# Minibinder variants against SarZ

SarZ is a helix-turn-helix transcriptional regulator from Bacillota. Its site for this 71-residue minibinder is mostly helical, with aromatic and aliphatic side chains interspersed with polar and charged ones.

Target sequence: MNISMYTYQKQIERIYRKLNHRSTDFLRPYYEKYQISELQYRVLSHIQEHTACTIGACAKALQQDAGNMSATCKKLEKLGYIFRKRSVSDERVVLLYPTESGKACIHTIHDAMYQHYQKQWNHYNDKDKELIVNGLQKLEQFIEMINEKEDPHE

Starting binder: MSDKFLAFYEKKVKHSKNVFGLLFRVLVKLRKLFKKRFKASGDEGEDSKQFLADMDRIAFHLGILAVKADS

Predicted complex (target, then binder):
Amino acid sequence: MNISMYTYQKQIERIYRKLNHRSTDFLRPYYEKYQISELQYRVLSHIQEHTACTIGACAKALQQDAGNMSATCKKLEKLGYIFRKRSVSDERVVLLYPTESGKACIHTIHDAMYQHYQKQWNHYNDKDKELIVNGLQKLEQFIEMINEKEDPHE
Amino acid sequence: MSDKFLAFYEKKVKHSKNVFGLLFRVLVKLRKLFKKRFKASGDEGEDSKQFLADMDRIAFHLGILAVKADS
């Protein structure tokens, strides 16, 4: 039975929507512990990966308006997770940096995530692990072929 | 934007053999495909934007898991 590419794409979309829902459920106690929202977590994570970013750049990256981003950053600063600093080259430009407390918050959340998902992975026996890995490798190859057709090399 | 964010981990986990690294690479390639599909169809709606943002969050977490699994 041939299953269309559209059918596989819809099935994959459904799987990822489920993963997002379950990820949100797992992380909720950590959001409560650190007094942050899901958006504030994403903003703090972004600031840690993109040292000295501006509020505007962060807003664009997370598809938020500048006013909402400014309020989010003020809350993170009040919690002690980030600090703001005026640019040396242009005092009108405000740069965002993580504090040690902000870094510790993110590291704790990510370590908890790792322990949780590693434990779930280790519930699979070796045969099922091999099946999953082999299937994912085949899927990767398939997606690569589709992407090559849409961006052909001459 | 999110592409810079993911490119950092894409480099780190390019050769990871663990399941999280493989999942990360598959997800990033799927995200590229879906983004092209949405752009080609003119789909700039909130649902499509949220779907790509959800993929970015999951991909970010998988990248972190892959690095930790390698250590």
């Amino acid at each position: 039975m041939n299953i269309s590419m559209y059918t596989y794409q819809k099935q994959i979309e459904r799987i990822y929507r489920k993963l997002n829902h379950r990820s949100t459920d797992f992380l909720r106690p950590y959001y409560e512990k650190y007094q942050i929202s899901e958006l504030q977590y994403r903003v703090l994570s972004h600031i840690q990966e993109h040292t000295a970013c501006t509020i505007g750049a962060c807003a664009k990256a997370l598809q938020q308006d500048a006013g909402n981003m400014s309020a989010t950053c003020k809350k993170l600063e009040k919690l002690g997770y980030i600090f703001r600093k005026r640019s040396v080259s242009d005092e009108r430009v405000v740069l965002l940096y993580p504090t040690e407390s902000g870094k510790a918050c993110i590291h704790t959340i990510h370590d908890a995530m790792y322990q949780h998902y590693q434990k779930q992975w280790n519930h699979y026996n070796d045969k099922d692990k091999e099946l999953i890995v082999n299937g994912l490798q085949k899927l990767e190859q398939f997606i690569e072929m589709i992407n090559e057709k849409e961006d052909p090399h001459e | 934007m999110s592409d810079k964010f993911l490119a950092f981990y894409e480099k780190k986990v390019k050769h990871s053999k663990n399941v999280f690294g493989l999942l990360f690479r598959v997800l990033v390639k799927l995200r590229k495909l879906f983004k092209k599909r949405f752009k080609a169809s003119g789909d700039e709606g909130e649902d499509s934007k949220q779907f790509l943002a959800d993929m970015d969050r999951i991909a970010f977490h998988l990248g972190i898991l892959a690095v930790k699994a390698d250590s």

All structures, and all verdicts on whether binding rose, fell or held, were computed rather than measured. Each mutant was made from and compared with the current lead, initially the starting binder. Residues belong to the binder unless marked as SarZ's or the target's.

## Arg37 to Ile and Phe51 to Leu

This pair was predicted to hurt binding. On helix 2, Arg37 had grazed SarZ Tyr6 and Gln9, while isoleucine reached only the latter. On helix 3, Leu51 lay against SarZ Glu13 and Arg17, as phenylalanine had. These similar contacts left the decline unexplained.

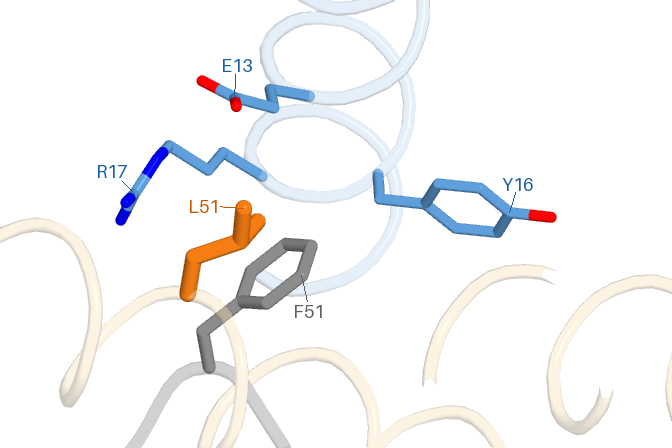
Phe51 to Leu, with the old side chain gray, the new one orange, and SarZ Glu13, Tyr16 and Arg17 blue. Only one of the repeated predictions is pictured each time, with dashes for its possible hydrogen bonds; the text follows the consensus of the predictions, so the two can differ.

## Val19 to Ala and Lys68 to Glu

These changes made modelled binding much weaker. Ala19, on helix 2, lost valine's contact with SarZ Trp121. Glu68, on helix 3, hydrogen-bonded to SarZ His110 but gave up lysine's packing and its salt bridge to target Asp111. Both the lost hydrophobic contact and the charge reversal could have contributed.

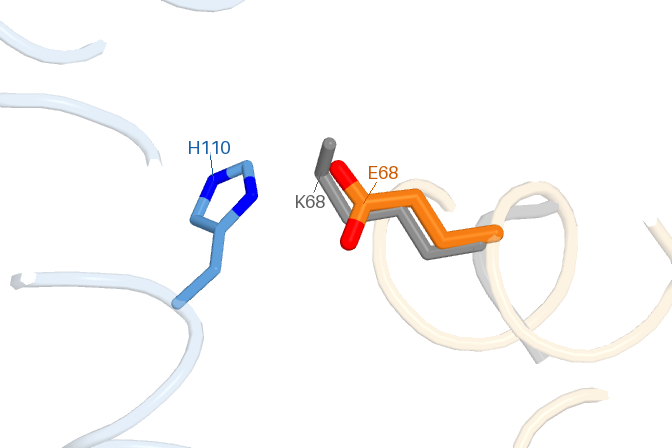
Lys68 to Glu beside SarZ His110, with the old binder overlaid on the new pose.

## Lys36 to His and Asp47 to Trp

The computed effect was a decrease in binding. His36 lost lysine's faint contacts with SarZ Asn147 and Glu150. Trp47 rested against target Arg17, which aspartate had only brushed, while Met55 came off target Tyr16. The added aromatic surface apparently did not cover the losses.

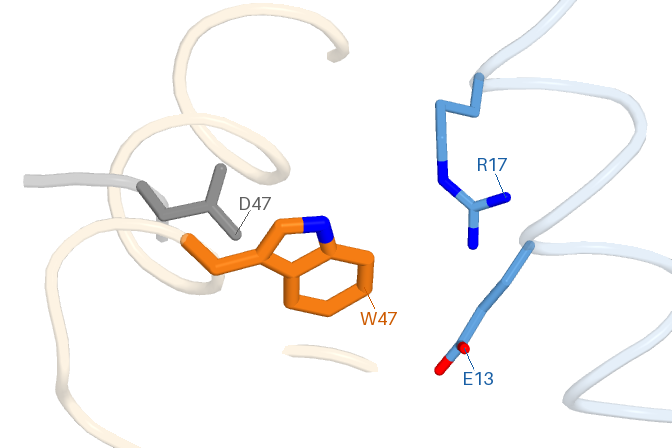
Asp47 to Trp near SarZ Glu13 and Arg17.

## Phe20 to Lys and Leu65 to Phe

Binding was expected to fall with this pair. Lys20 exchanged aromatic packing against SarZ Tyr114 and Tyr117 for a hydrogen bond to target Gln118, probably a poor trade. Phe65 kept leucine's partners, SarZ Met113, Tyr114 and Tyr117, but nearby Lys68 lost its salt bridge.

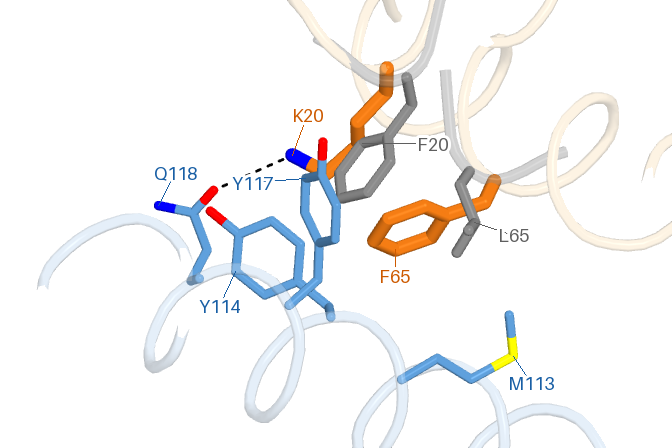
Leu65 to Phe and Phe20 to Lys among SarZ Met113, Tyr114, Tyr117 and Gln118, with the old binder overlaid on the new pose.

## Phe20 to Asp and Phe60 to Ser

This mutant was predicted to bind less strongly than the current lead. Phe20 had lain against SarZ Tyr114 and Tyr117, and Phe60 against target Ser45. Neither small, polar replacement held a lasting contact, suggesting too little reach and nonpolar surface.

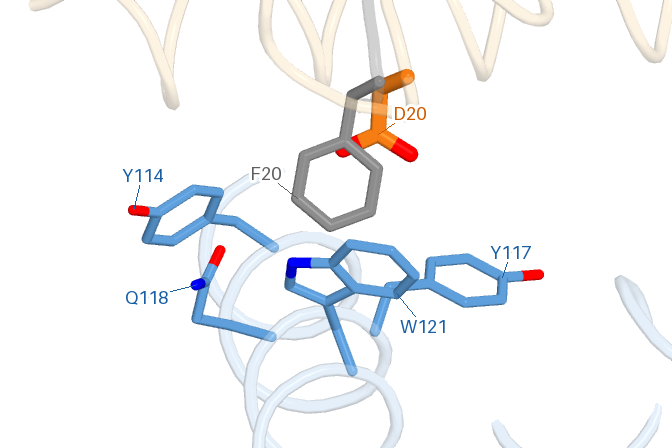
Phe20 to Asp near SarZ Tyr114, Tyr117, Gln118 and Trp121.

## Leu30 to Val and Phe60 to Tyr

In the modelling, these changes seemed to hurt binding. Val30 kept SarZ Ile143 as a partner but swapped target Ile12 for Tyr16. Tyr60 hydrogen-bonded to SarZ Ser45, where phenylalanine had packed. Valine is shorter and less suited to helices than leucine, though its effect was not isolated.

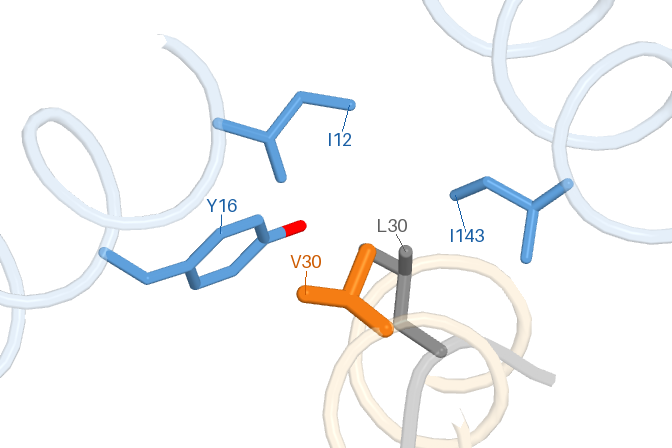
Leu30 to Val among SarZ Ile12, Tyr16 and Ile143.

## Ser2 to Asn and Lys68 to Phe

Together these weakened predicted binding. In the opening loop, position 2 merely exchanged glancing contacts. Phe68 lay against SarZ His107, Asp111 and Tyr114 but could not replace lysine's salt bridge, a plausible cost. Phe60 also came away from target Ser45.

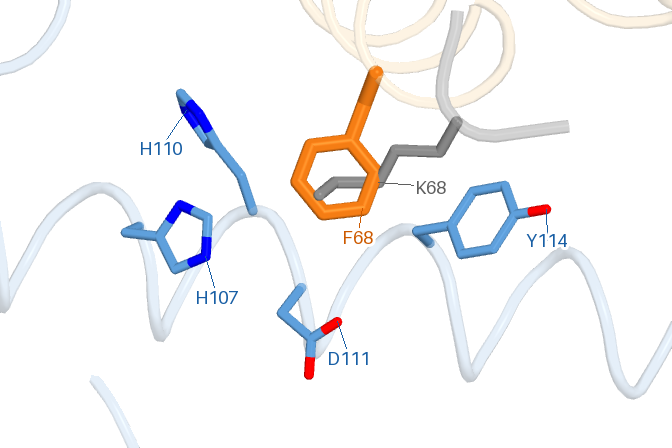
Lys68 to Phe near SarZ His107, His110, Asp111 and Tyr114.

## Leu27 to Ala and Arg37 to Ile

The predicted effect was an increase in binding, and this mutant became the current lead. Ala27, on helix 2, only grazed SarZ Tyr16, where leucine had packed, and Phe51 now met that ring. Ile37 settled against target Gln9. A smaller residue 27 may have eased crowding around the tyrosine, but neither change was tested alone.

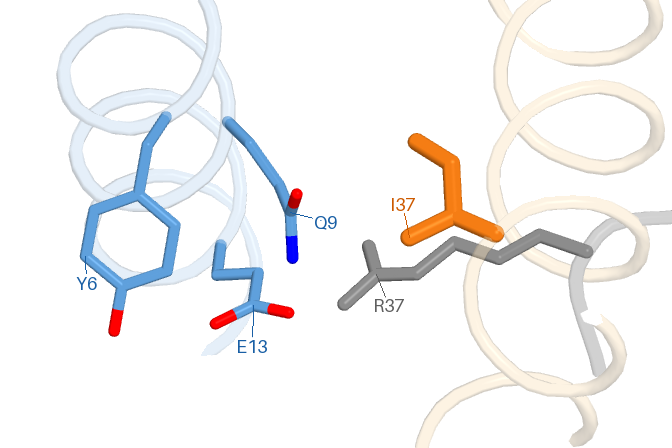
Arg37 to Ile near SarZ Tyr6, Gln9 and Glu13.

## Ala27 to Thr

Binding was expected to rise with this single change, which was carried forward. Where alanine had scarcely reached SarZ Tyr16, threonine both packed against it and formed a hydrogen bond. Its compact shape and hydroxyl probably suited a partner that is both aromatic and polar. Asp54 also gained a backbone hydrogen bond with target Asn20.

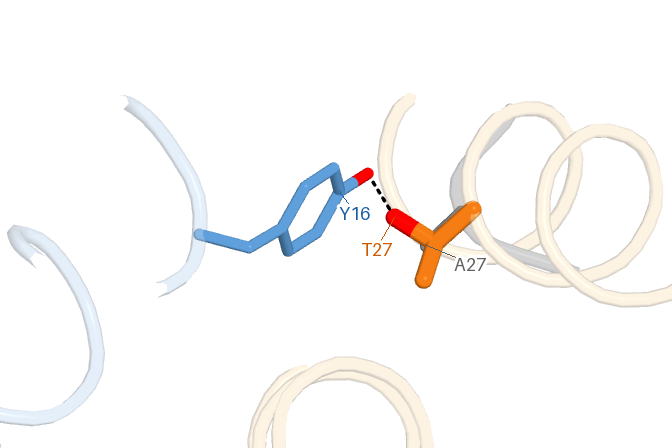
Ala27 to Thr beside SarZ Tyr16.

## Phe60 to Thr

This mutant was modelled as binding about as strongly as the current lead, which stayed in place. Phe60 had covered SarZ Tyr41, Arg42 and Ser45, whereas threonine made no persistent contact. Either the ring contributed little, or gains elsewhere compensated, including a salt bridge from Arg57 to target Glu38.

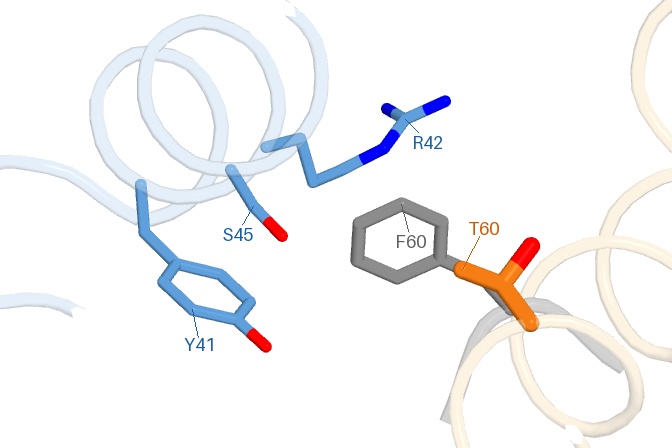
Phe60 to Thr near SarZ Tyr41, Arg42 and Ser45.

## Ile64 to Tyr and Lys68 to Leu

These helix 3 changes were predicted to impair binding. Tyr64 lost isoleucine's contact with SarZ Met113, but reached target Glu49 and hydrogen-bonded to target His110. Leu68 retained only SarZ Tyr114 among lysine's partners. Losing the salt bridge to target Asp111 may have outweighed the gains.

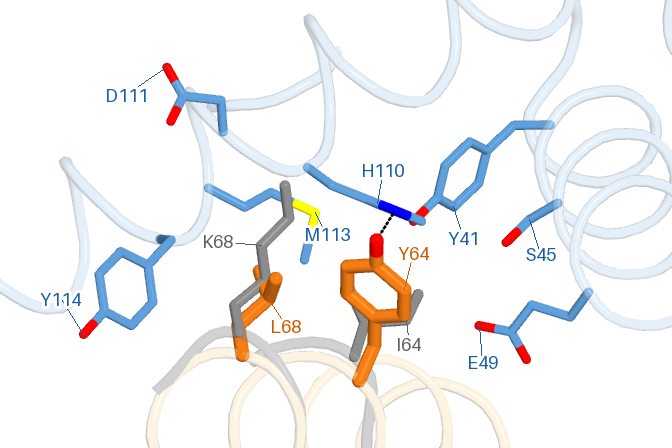
Ile64 to Tyr and Lys68 to Leu near SarZ Glu49, His110, Asp111, Met113 and Tyr114.

## Thr27 to Glu and Asp56 to Phe

This pair made computed binding far weaker. Glu27 preserved threonine's packing and hydrogen bond with SarZ Tyr16, while position 56 went from brushing target Gln63 to brushing target Arg42. However, the binder shifted, losing hydrogen bonds to SarZ Asn20 and Ser23. A longer, charged residue 27 may have been hard to accommodate, though Phe56 could also have been responsible.

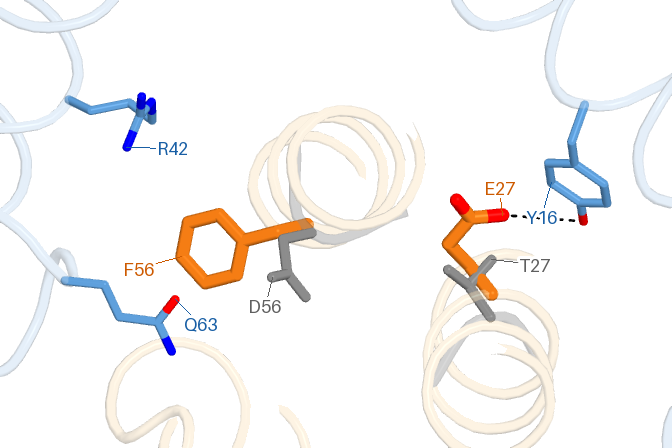
Thr27 to Glu and Asp56 to Phe with SarZ Tyr16, Arg42 and Gln63.

## Tyr9 to Asn and Phe38 to Thr

The calculations showed essentially no change in binding, and neither change was kept. Asn9, on helix 1, lost tyrosine's faint contact with SarZ Glu49. Thr38 only skimmed target Gln9, where phenylalanine had packed. Both positions appeared peripheral.

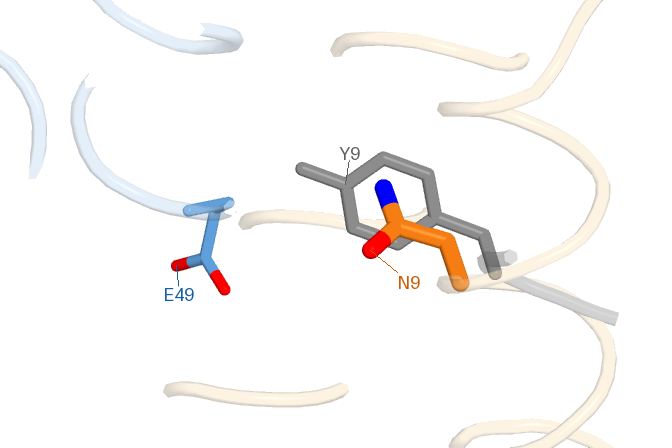
Tyr9 to Asn near SarZ Glu49.

## Phe8 to Lys and Asp54 to Ser

Binding was expected to hold, so the current lead remained. Lys8 replaced packing against SarZ Glu49 and His50 with a hydrogen bond to the former's backbone. Ser54 still touched target Asn20, without aspartate's hydrogen bonds. A regained salt bridge from Lys12 to SarZ Glu49 may have offset those losses.

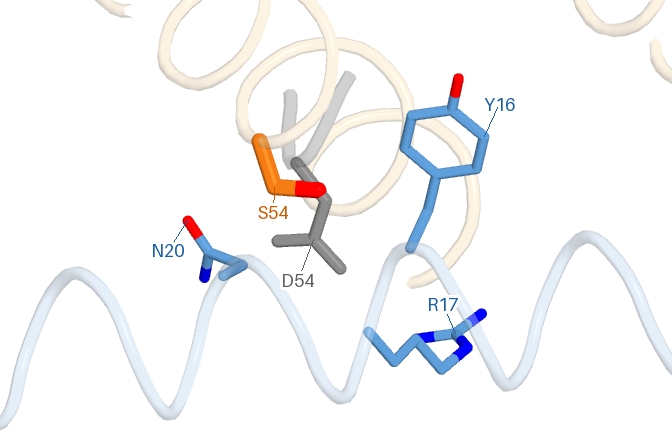
Asp54 to Ser near SarZ Tyr16, Arg17 and Asn20.

## Phe20 to Tyr and Arg31 to His

This mutant roughly matched the current lead in predicted binding and was not adopted. Tyr20 stayed against SarZ Tyr117, traded target Tyr114 for Gln118, and added hydrogen bonds. His31 lost only a marginal contact with target Gln63. Keeping a ring at position 20 may explain why this mutant held up where those with lysine or aspartate did not.

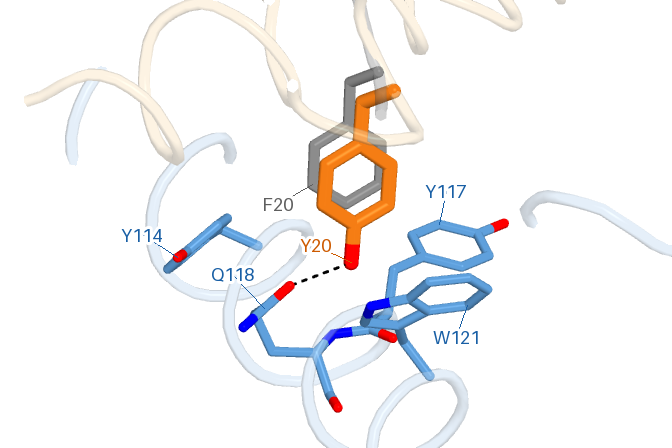
Phe20 to Tyr among SarZ Tyr114, Tyr117, Gln118 and Trp121.

## Asp3 to Leu and Val19 to Phe

This pair looked neutral for modelled binding and was set aside. Phe19 kept valine's contact with SarZ Trp121 and extended to target Ile132 and Leu136. Leu3 gave up a loop hydrogen bond to SarZ Gln63. The effects may have cancelled, or both may have been small.

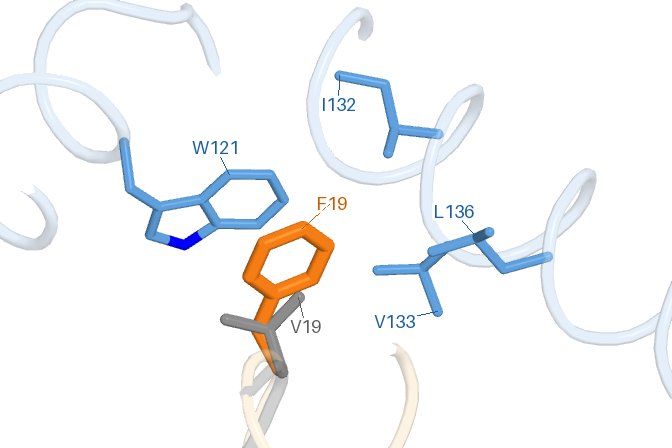
Val19 to Phe among SarZ Trp121, Ile132, Val133 and Leu136.

## Phe51 to Leu and Leu62 to Phe

These helix 3 changes strengthened predicted binding, and both entered the current lead. Leu51 stayed against SarZ Glu13 but left target Ile12. Phe62 just reached target Leu19, whereas leucine had lacked a stable partner, and Leu30 regained SarZ Tyr16. The contacts did not clearly explain the gain. Since Leu51 had also appeared in a mutant that fared worse, any benefit from it probably depended on its surroundings.

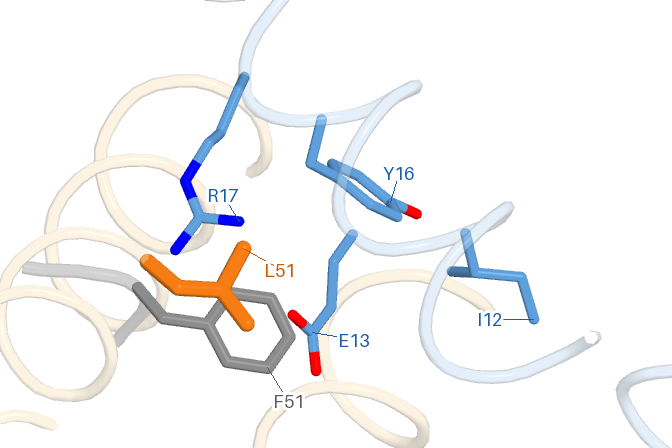
Phe51 to Leu near SarZ Ile12, Glu13, Tyr16 and Arg17.

## Ile37 to Pro

The computed result was a drop in binding. Proline lost isoleucine's light contact with SarZ Gln9, and Leu33 came off target Ile143. Lacking a backbone amide hydrogen, proline probably disturbed helix 2.

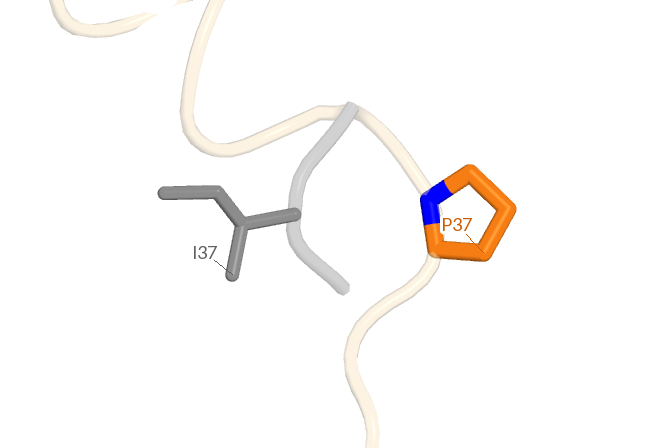
Ile37 to Pro, with the old binder overlaid on the new pose.

## The best design and what SarZ favored

The best design carried Leu27 to Thr, Arg37 to Ile, Phe51 to Leu and Leu62 to Phe. Its predicted binding was far better than the start's, and its interface was modelled with confidence.

Final binder: MSDKFLAFYEKKVKHSKNVFGLLFRVTVKLRKLFKKIFKASGDEGEDSKQLLADMDRIAFHFGILAVKADS

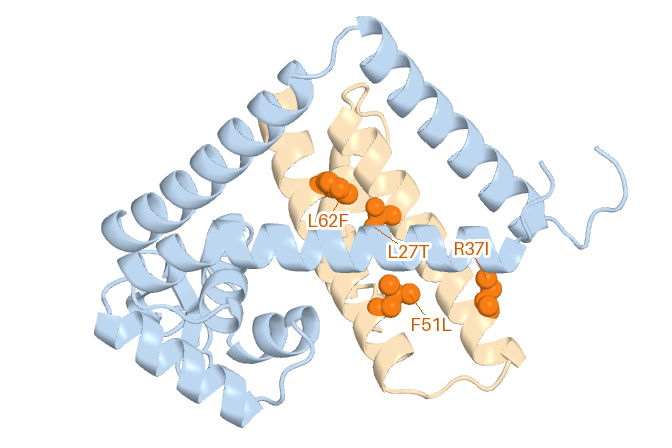
The final complex, with SarZ pale blue, the binder pale orange, and side chains differing from the start as orange spheres.

The predictions favored a largely hydrophobic face on helices 2 and 3. Leu22, Leu23, Val26, Leu30 and Leu33 followed the target from Val133 to Ile146, edged by salt bridges from Lys29 to SarZ Glu140 and Glu144. Met55 and Ile58 met SarZ Tyr16, while Val19, Phe20 and Leu65 covered the target's aromatic patch of Tyr114, Tyr117 and Trp121. Many of these positions were never varied.

The clearest preference was for compact, hydrogen-bonding threonine at 27, facing SarZ Tyr16. Paired changes also pointed to an aromatic ring at 20, valine or a larger hydrophobe at 19, leucine at 30, lysine at 68 opposite SarZ Asp111, and Leu51 combined with Phe62. Positions 8, 9, 38, 54 and 60 tolerated certain polar replacements. The predictions disfavored proline at 37, along with mutants that put charge at 20 or 27 or removed the positive charge at 68.